Designing a nanobody against an ASCH domain-containing protein

The target is an ASCH domain-containing protein from Actinomycetes: MSASPTVEEFWAEVRTALPGLPEAVPEAWAFGATPDHADGLLALVLEGTKTATASSLWDLEHTGDPVPGVGELSIILDGRGVPRALLETTAVEVVAFDEVSESHAFAEGEGDRSLAQWREVHEHYWRAYSASPRGFESRMPIVCERLKLRYAEGRAASTARP

The starting binder is a nanobody, numbered sequentially along its chain: DVQLVESGGGLVQPGGSLRLSCAASGRTDSLIAMGWFRQAPGKEREFIGAIYLESGTTYYALSEYGRFTISRDNSKNTLYLQMNSLRPEDTAVYYCAASLRVGRRVRYAFEYWGQGTLVTVSS

A model of the two together, with the target as the first chain:
């Protein structure tokens, strides 16, 4: 028997805490591709280190999904599928993989936060997990999003970070 | 290897209800999530919703919110789809699917699929 909230229960809790949010339940998803990846990347968001994310535009085209828009809300799940956070997309830019900026890599918060490491990690990621059969190419278009943490389980502690 | 077998499809009147089942067998200990999809004639396969097996957390495609409920019985590795207030446009082949991973676009991350069960909603 699960003690964790459903996405719908989580959304109701969030809407009680944050007035003005829409009734419609935002899409729920987890970062990364494995449970350990999801937990690690979520932890970076909760501590304020991760404030950006990247998606392959080729993957979006392959699945028929739109590019995320500014103001779009996302419910973030941990590696076990438990809803933990609400994020808002605050900026969107599409650039080639080899043109992704040092600022974006730093904002993604992974490893030493360098562009070199960002490129190595994300090349491996898209080679292993891309939905598109095109996989990885240095010219691939990357959807870069900036993210704002709006709510987290235990939110007062998380949202107090500078 | 994982095998998924759906059952419970059939003919139902508009406004009626139907409960689909999906039995998972084989190496199920590595599964992270299970879900339901459907495909109407001439249309693309459509995601309905999923459940994360460890937490029991469910989420649904917005278009199906409120009429369909996903649940599971982990001791038997069985996934359920309860469908209420059925309409003729719900006529489709319904597929059970399972995933070894998570992700932002989880609906394309499912690796294991059943053969489908037909649901016909007709007056």
């Amino acid at each position: 028997m699960s003690a964790s909230p459903t996405v719908e229960e989580f959304w109701a809790e969030v809407r009680t805490a944050l007035p003005g949010l829409p009734e419609a339940v935002p899409e729920a998803w987890a970062f990364g591709a494995t449970p350990d990846h999801a937990d690690g990347l979520l932890a970076l968001v909760l501590e304020g280190t991760k404030t950006a994310t990247a998606s392959s535009l080729w993957d979006l085209e392959h699945t028929g999904d739109p590019v995320p828009g500014v103001g779009e809300l996302s419910i973030i799940l941990d590696g076990r599928g438990v809803p933990r956070a609400l994020l808002e997309t605050t900026a969107v830019e599409v650039v080639a993989f080899d043109e992704v900026s040092e600022s974006h890599a730093f904002a993604e918060g992974e490893g030493d936060r360098s562009l070199a490491q960002w490129r190595e990690v994300h090349e491996h990621y898209w080679r292993a997990y891309s939905a598109s059969p095109r996989g990885f190419e240095s010219r691939m278009p990357i959807v870069c999003e900036r993210l704002k943490l709006r709510y987290a389980e235990g939110r007062a502690a998380s949202t107090a970070r500078p | 290897d994982v095998q998924l077998v759906e059952s419970g499809g059939g003919l139902v009147q508009p406004g009626g209800s139907l409960r689909l089942s999906c039995a998972a067998s084989g190496r199920t200990d590595s599964l992270i999530a299970m879900g339901w999809f459907r495909q109407a004639p001439g249309k693309e396969r459509e995601f309905i919703g999923a459940i994360y097996l460890e937490s029991g957390t469910t989420y649904y495609a917005l278009s199906e919110y409120g009429r369909f409920t996903i649940s599971r019985d982990n001791s038997k590795n069985t996934l359920y789809l309860q469908m209420n207030s059925l309409r003729p446009e719900d006529t489709a082949v319904y597929y059970c699917a399972a995933s070894l991973r998570v992700g932002r676009r989880v609906r394309y991350a499912f690796e294991y699929w059943g053969q489908g069960t037909l649901v016909t909603v007709s007056s």

All structures and outcomes here are computed predictions, untested by experiment.

What the Y52S+T58Y+Y59N+R107H variant does to predicted binding, relative to the starting design, is reduce it sharply. Originally, binder Tyr52 rests against target Leu77, Arg80 and Gly81, binder Thr58 and Tyr59 meet target Val7, and binder Arg107 forms salt bridges with target Glu27 and Asp65. The variant cannot be placed reliably, though lost aromatic surface and positive charge are plausible costs. The start remains the working design.

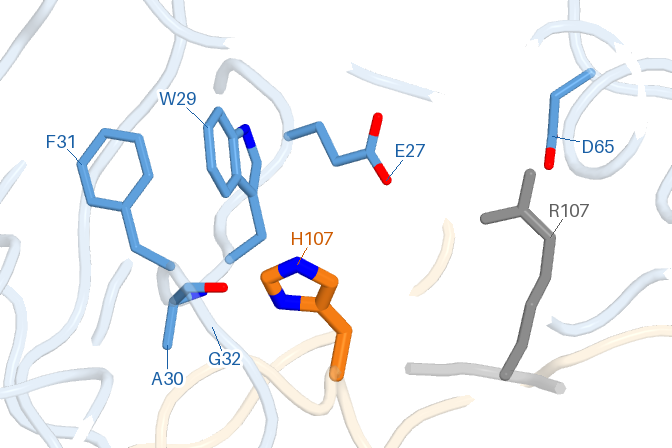
R107H overlaid on the earlier pose, with the old side chain gray, the new one orange, and target residues including Glu27 and Asp65 blue. Each close-up shows one of several predicted models, with close polar atoms joined by dashes; the discussion ignores those that don't recur across predictions.

Relative to the working design, Y52L+R104Q+R105S is predicted to bind far worse. In the binder's CDR3 loop, Arg104 lies against target Trp29 and pairs with target Glu145, while Arg105 pairs with target Asp65. Neutral replacements cannot keep these salt bridges, but no dependable arrangement emerges to show which substitution matters.

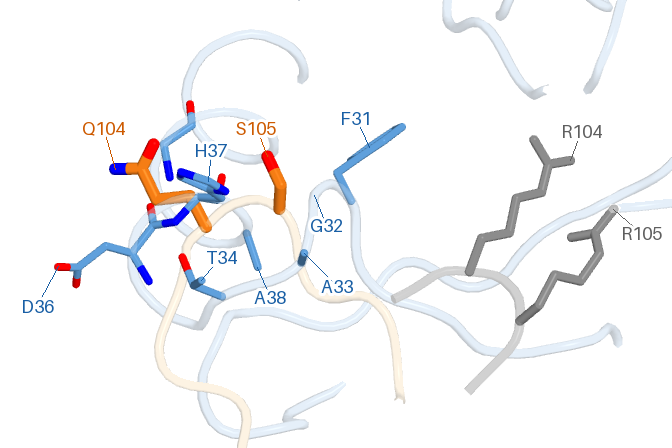
R104Q+R105S overlaid on the earlier pose, with target Phe31, Gly32 and Ala33.

Carrying R101L+V102I+R104Y+Y108N, the binder is impaired in predicted binding in relation to the working design. Binder Arg101 originally touches target Tyr129, binder Val102 fits against target Ala30, Ala33 and Thr34, and binder Tyr108 meets target Thr63. The new contacts are uncertain, although removing the charge of binder Arg104 may again contribute.

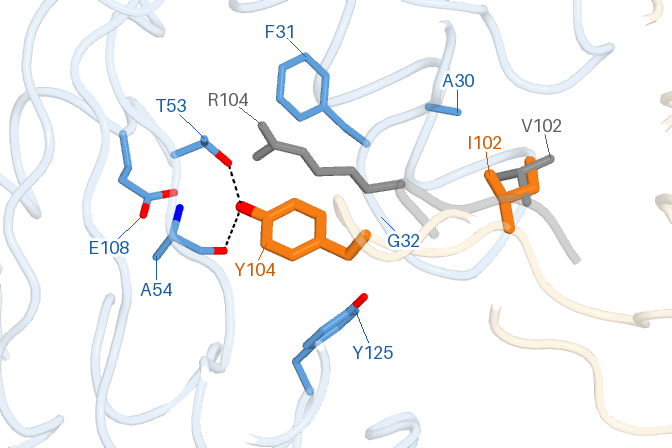
R104Y+V102I, with target Ala30, Phe31 and Gly32.

What I32Y+E54W+T57M+V102Q does to modelled binding is reduce it greatly. In the working design, binder Ile32, Glu54 and Thr57 touch target Pro35, Arg80 and Gly81, respectively. Every replacement is larger, and binder Gln102 brings a polar amide to an alanine-lined patch. Crowding is possible, but the variant's position is too uncertain to tell.

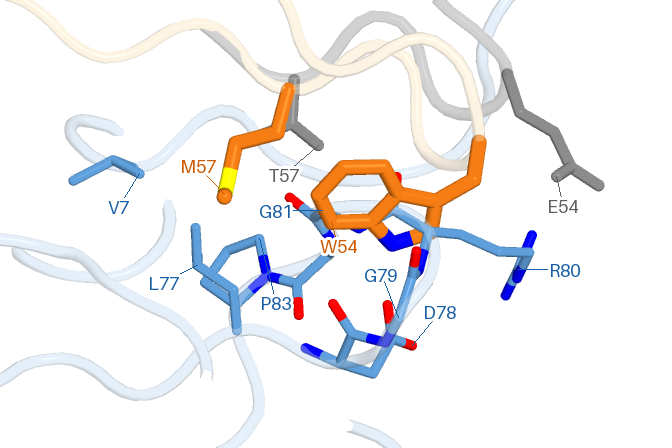
T57M+E54W overlaid on the earlier pose, with target Arg80, Gly81 and Val82.

Relative to the working design, R105Y is expected to bind better. Binder residue 105 gives up its salt bridge with target Asp65, but the tyrosine still lies against that residue and also reaches target Leu60. Covering this nonpolar side chain with a ring may be worth more than the charge pair, particularly as binder Arg107 already pairs with the same aspartate. This variant becomes the working design.

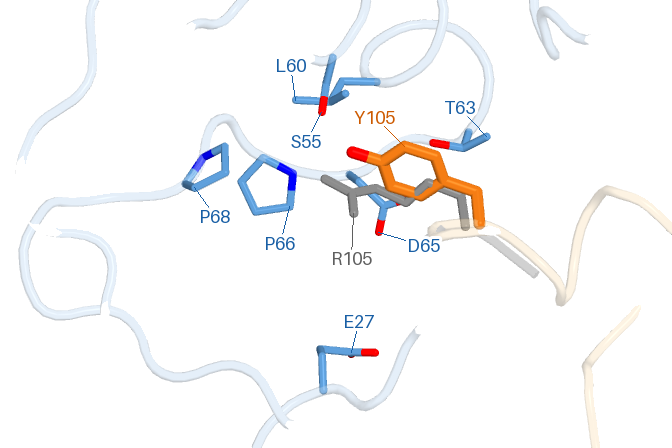
R105Y, with target Leu60, Asp65 and Pro66.

Carrying I32Y alone, the binder is severely impaired in predicted binding compared with the new working design. Ile32, in the binder's CDR1 loop, rests on target Pro35, whereas the tyrosine variant finds no convincing placement. The larger ring seems poorly accommodated among its present neighbours.

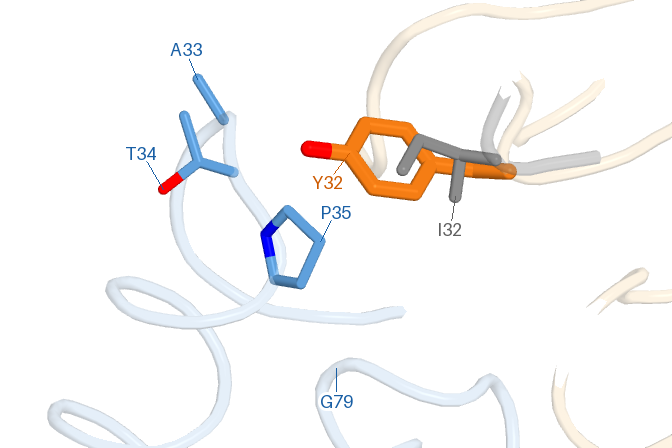
I32Y, with target Ala33, Thr34, Pro35 and Gly79.

What S55T+T57Q+R101N+V102N does to computed binding is weaken it greatly. In the working design, binder Ser55 hydrogen-bonds to the backbone of target Arg80, while binder Thr57 only grazes the surface. Asparagine would shorten the reach of binder residue 101 toward target Tyr129 and make the contact of binder residue 102 polar. Either could hurt, but the new geometry is unresolved.

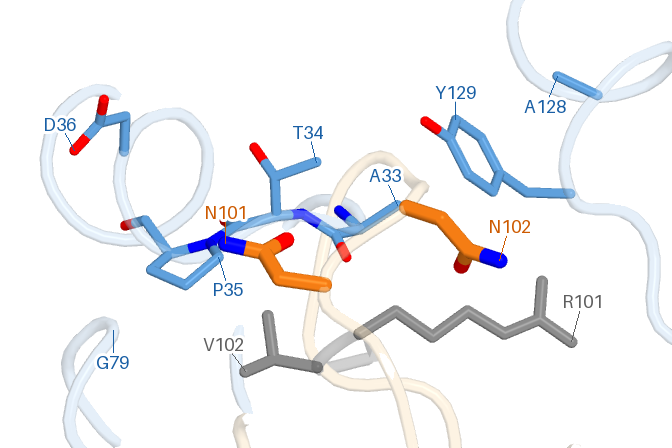
V102N+R101N overlaid on the earlier pose, with target Ala33, Thr34 and Tyr129.

Relative to the working design, R101V+G103V+R107Y is predicted to bind much worse. Binder Gly103 skims target Trp29, Ala30 and Gly32, where a branched side chain might distort the loop. Binder residue 107 also loses the charge that suits target Glu27 and Asp65. Without a trustworthy complex, both explanations remain conjecture.

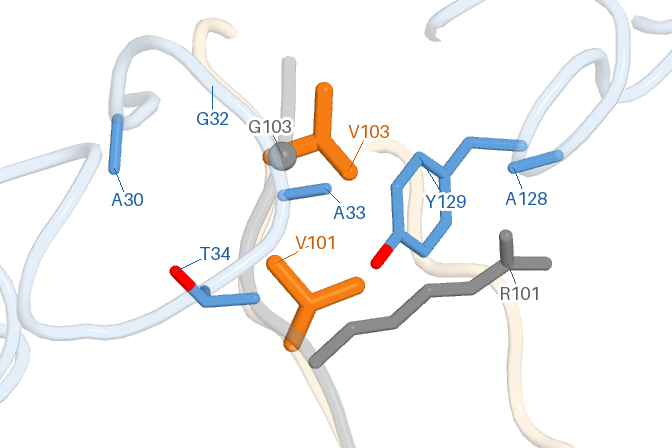
R101V+G103V overlaid on the earlier pose, with target Ala30, Gly32 and Tyr129.

Carrying T57V+V102A+R104Y, the binder falls far below the working design in predicted binding. Alanine offers less surface than binder Val102 to target Ala30, Ala33 and Thr34. Binder Arg104, which here hydrogen-bonds to target Ser55 as well as pairing with target Glu145, gives way to an uncharged ring. These losses may add up, though the variant has no well-defined placement.

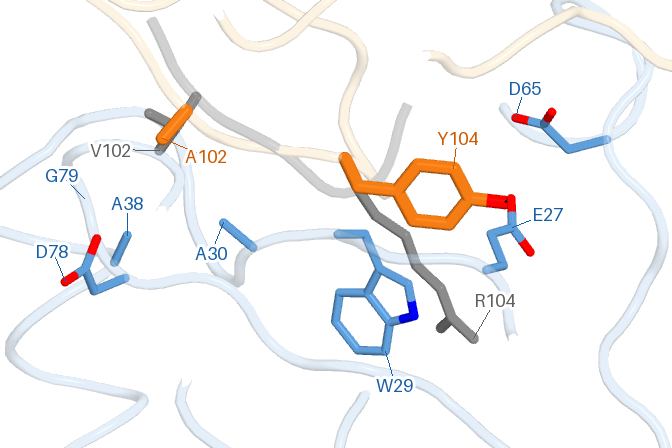
R104Y+V102A, with target Glu27, Trp29 and Ala30.

What I32Y+Y52F+E54S+Y108S does to predicted binding, relative to the working design, is improve it greatly. Binder Tyr32 keeps the contact with target Pro35, extends across target Gly79, Arg80 and Gly81, and hydrogen-bonds to the backbone of target Asp78. Binder Phe52 stays on target Leu77 and Gly81 but leaves target Arg80, which now hydrogen-bonds with binder Ser54. Binder Ser108 still touches target Thr63 and adds a hydrogen bond to target Asp65. Elsewhere, binder Thr58, Tyr59 and Tyr60 gain hydrogen bonds with target Val7, Ala28 and Glu8, respectively.

I32Y is unfavourable alone, so its context evidently matters. Trimming binder residues 52 and 54 may make room for the ring, although no single substitution can take the credit. All four pass into the working design.

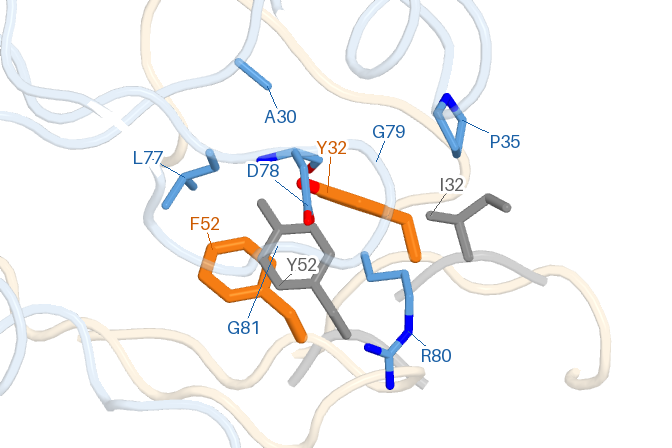
I32Y+Y52F, with target Pro35 and Leu77 through Gly81.

Relative to this working design, Y59K+R101M+Y105L is expected to bind far worse. Before the change, binder Tyr59, Arg101 and Tyr105 hydrogen-bond to the target backbone at Ala28, Tyr129 and Pro66, respectively. Methionine and leucine side chains cannot donate such bonds, and lysine lacks a ring to lay against target Val7. This may explain the decline, but the new contacts cannot be assigned.

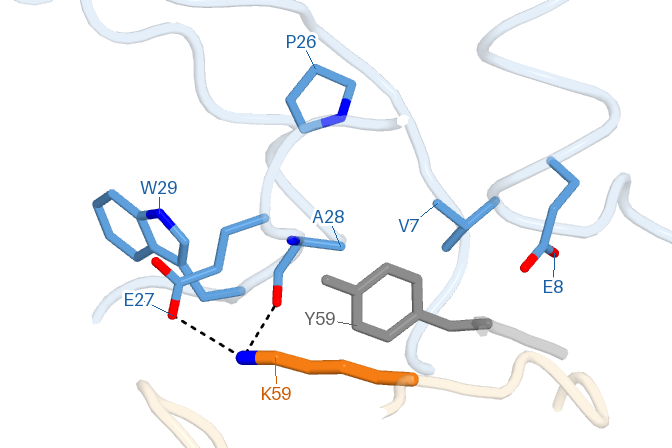
Y59K, with target Val7, Glu8 and Ala28.

Carrying S54G+Y59F+R101N+Y105L, the binder is heavily impaired in modelled binding in relation to the working design. Binder Gly54 and Asn101 merely brush target Arg80 and Tyr129, respectively. Binder Phe59 still meets target Val7 but has no hydroxyl for the backbone of target Ala28. Binder Leu105 makes no lasting contact where tyrosine covers target Glu27, Leu60, Asp65 and Pro66. The penalty probably reflects losses spread across the interface.

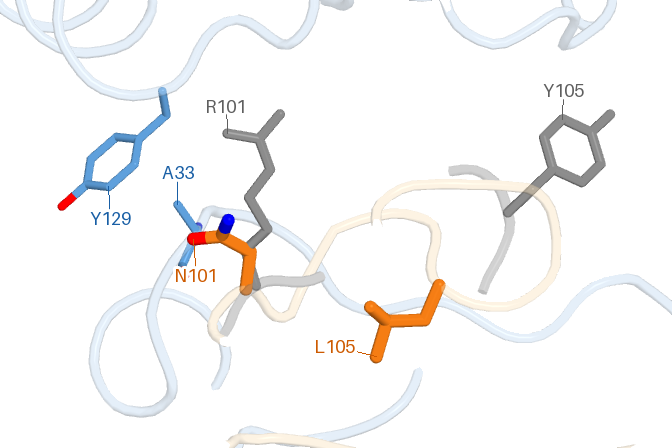
Y105L+R101N, with the earlier binder overlaid on the new pose beside target Ala33 and Tyr129.

What T58Y+R101Y+R107Y+S108K does to predicted binding is lower it steeply. In the working design, binder Thr58 bonds backbone to backbone with target Val7, and binder Arg107 and Ser108 both engage target Asp65. The added rings may fit poorly, and the lysine does not rescue the combination despite restoring a positive charge. No reliable complex is available to separate these effects.

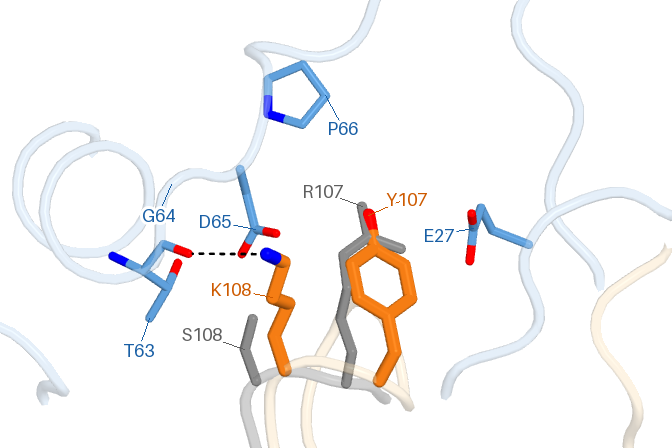
R107Y+S108K, with target Glu27, Thr63 and Asp65.

Relative to the working design, F52Y+S54E+R104Y+Y105R is predicted to bind much worse. Binder Tyr104 keeps contact with target Trp29 but trades the salt bridge to target Glu145 for a hydrogen bond, while binder Arg105 pairs with target Glu27 and Glu145. Binder Glu54 lacks the serine's hydrogen bonds to target Arg80. The unchanged binder Tyr32 also loses its hold on target Asp78 and Gly81, which supports, without proving, the idea that it needs smaller neighbours at 52 and 54.

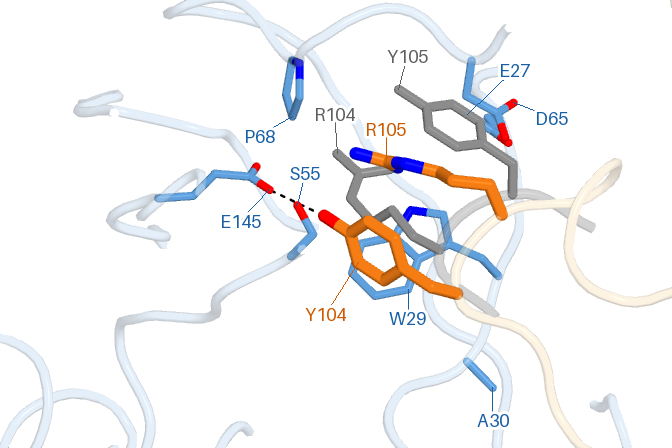
Y105R+R104Y, with target Glu27, Trp29, Asp65 and Glu145.

Carrying R101M+G103Y+R104W, the binder is far weaker in computed binding than the working design. It loses the arginines that meet target Tyr129 and Glu145, and places bulky rings side by side where its loop passes target Trp29. Lost charge and crowding are both plausible, as the variant cannot be positioned with confidence.

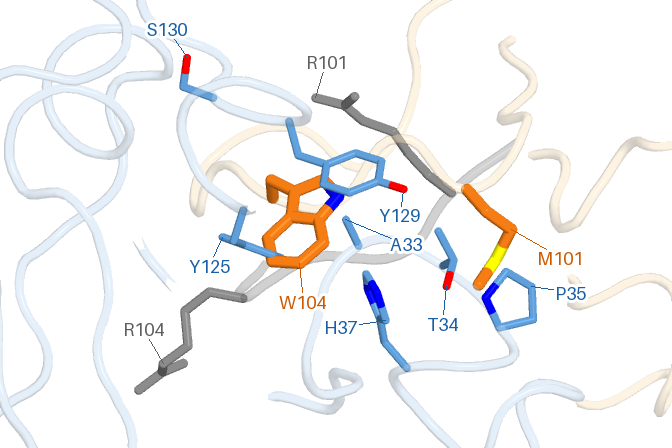
R104W+R101M overlaid on the earlier pose, with target Ala33, Tyr125 and Tyr129.

What T57S+L100T+V106L does to predicted binding, relative to the working design, is improve it. Binder Ser57 keeps the hydrogen bond to the backbone of target Pro5 but no longer presses against target Thr6 and Gly81. Binder Thr100 and Leu106, like their predecessors, scarcely reach the target, and binder Tyr59 loses its hydrogen bond to target Ala28. The contacts do not explain the gain. All three substitutions are kept.

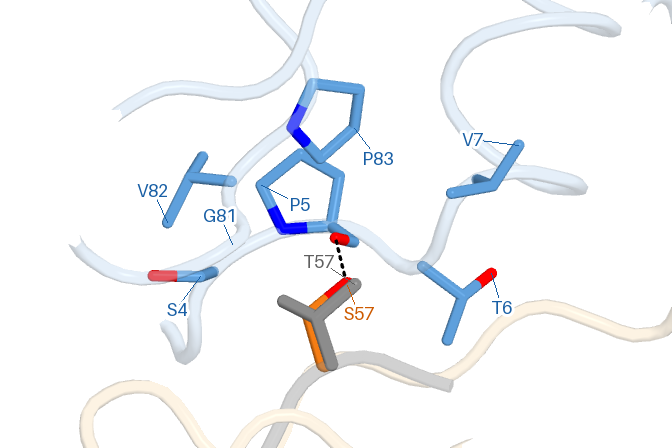
T57S, with target Pro5, Thr6 and Gly81.

The best design overall carries I32Y+Y52F+E54S+T57S+L100T+R105Y+V106L+Y108S and is predicted to bind far better than the start, with a confidently modelled interface: DVQLVESGGGLVQPGGSLRLSCAASGRTDSLYAMGWFRQAPGKEREFIGAIFLSSGSTYYALSEYGRFTISRDNSKNTLYLQMNSLRPEDTAVYYCAASTRVGRYLRSAFEYWGQGTLVTVSS

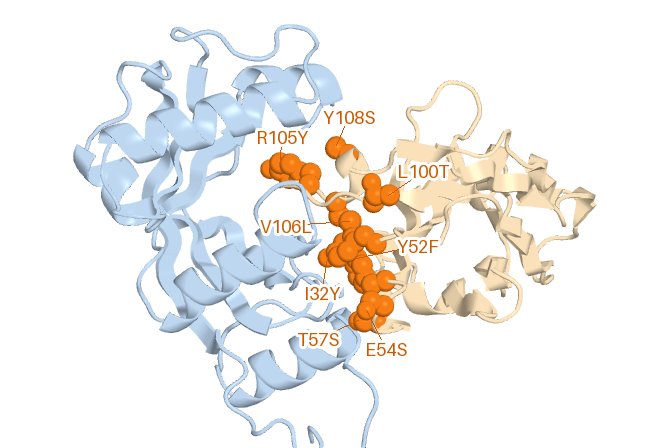
The whole final complex, with the target pale blue, the binder pale orange, and side chains that differ from the start as orange spheres.

Against the target's Leu77 to Gly81 segment, the predictions favour binder Tyr32 together with Phe52 and a small hydrogen-bonding Ser54, alongside the original Ser55. Binder residues 57 to 60 follow target Pro5, Val7 and Glu8, largely through hydrogen bonds involving the backbone, with an aromatic ring retained at binder position 59.

In the binder's CDR3, the predictions favour a long Arg101 against target Tyr129, a compact nonpolar Val102 on the alanine-lined patch, and glycine at 103. The target's acidic Glu145, Glu27 and Asp65 are met by positive charges at binder positions 104 and 107, with a hydrogen bond from binder Ser108. At binder position 105, a tyrosine reaching target Leu60 is preferred to arginine, the only gain traced to a single substitution.

The predictions argue against introducing binder Tyr32 without its accompanying substitutions, and against combinations that remove binder Arg101, Arg104 or Arg107, alter Val102 or Gly103, or strip the rings from positions 52, 59 or 105. Since those losses all arise in groups, the cost of each alone remains an inference.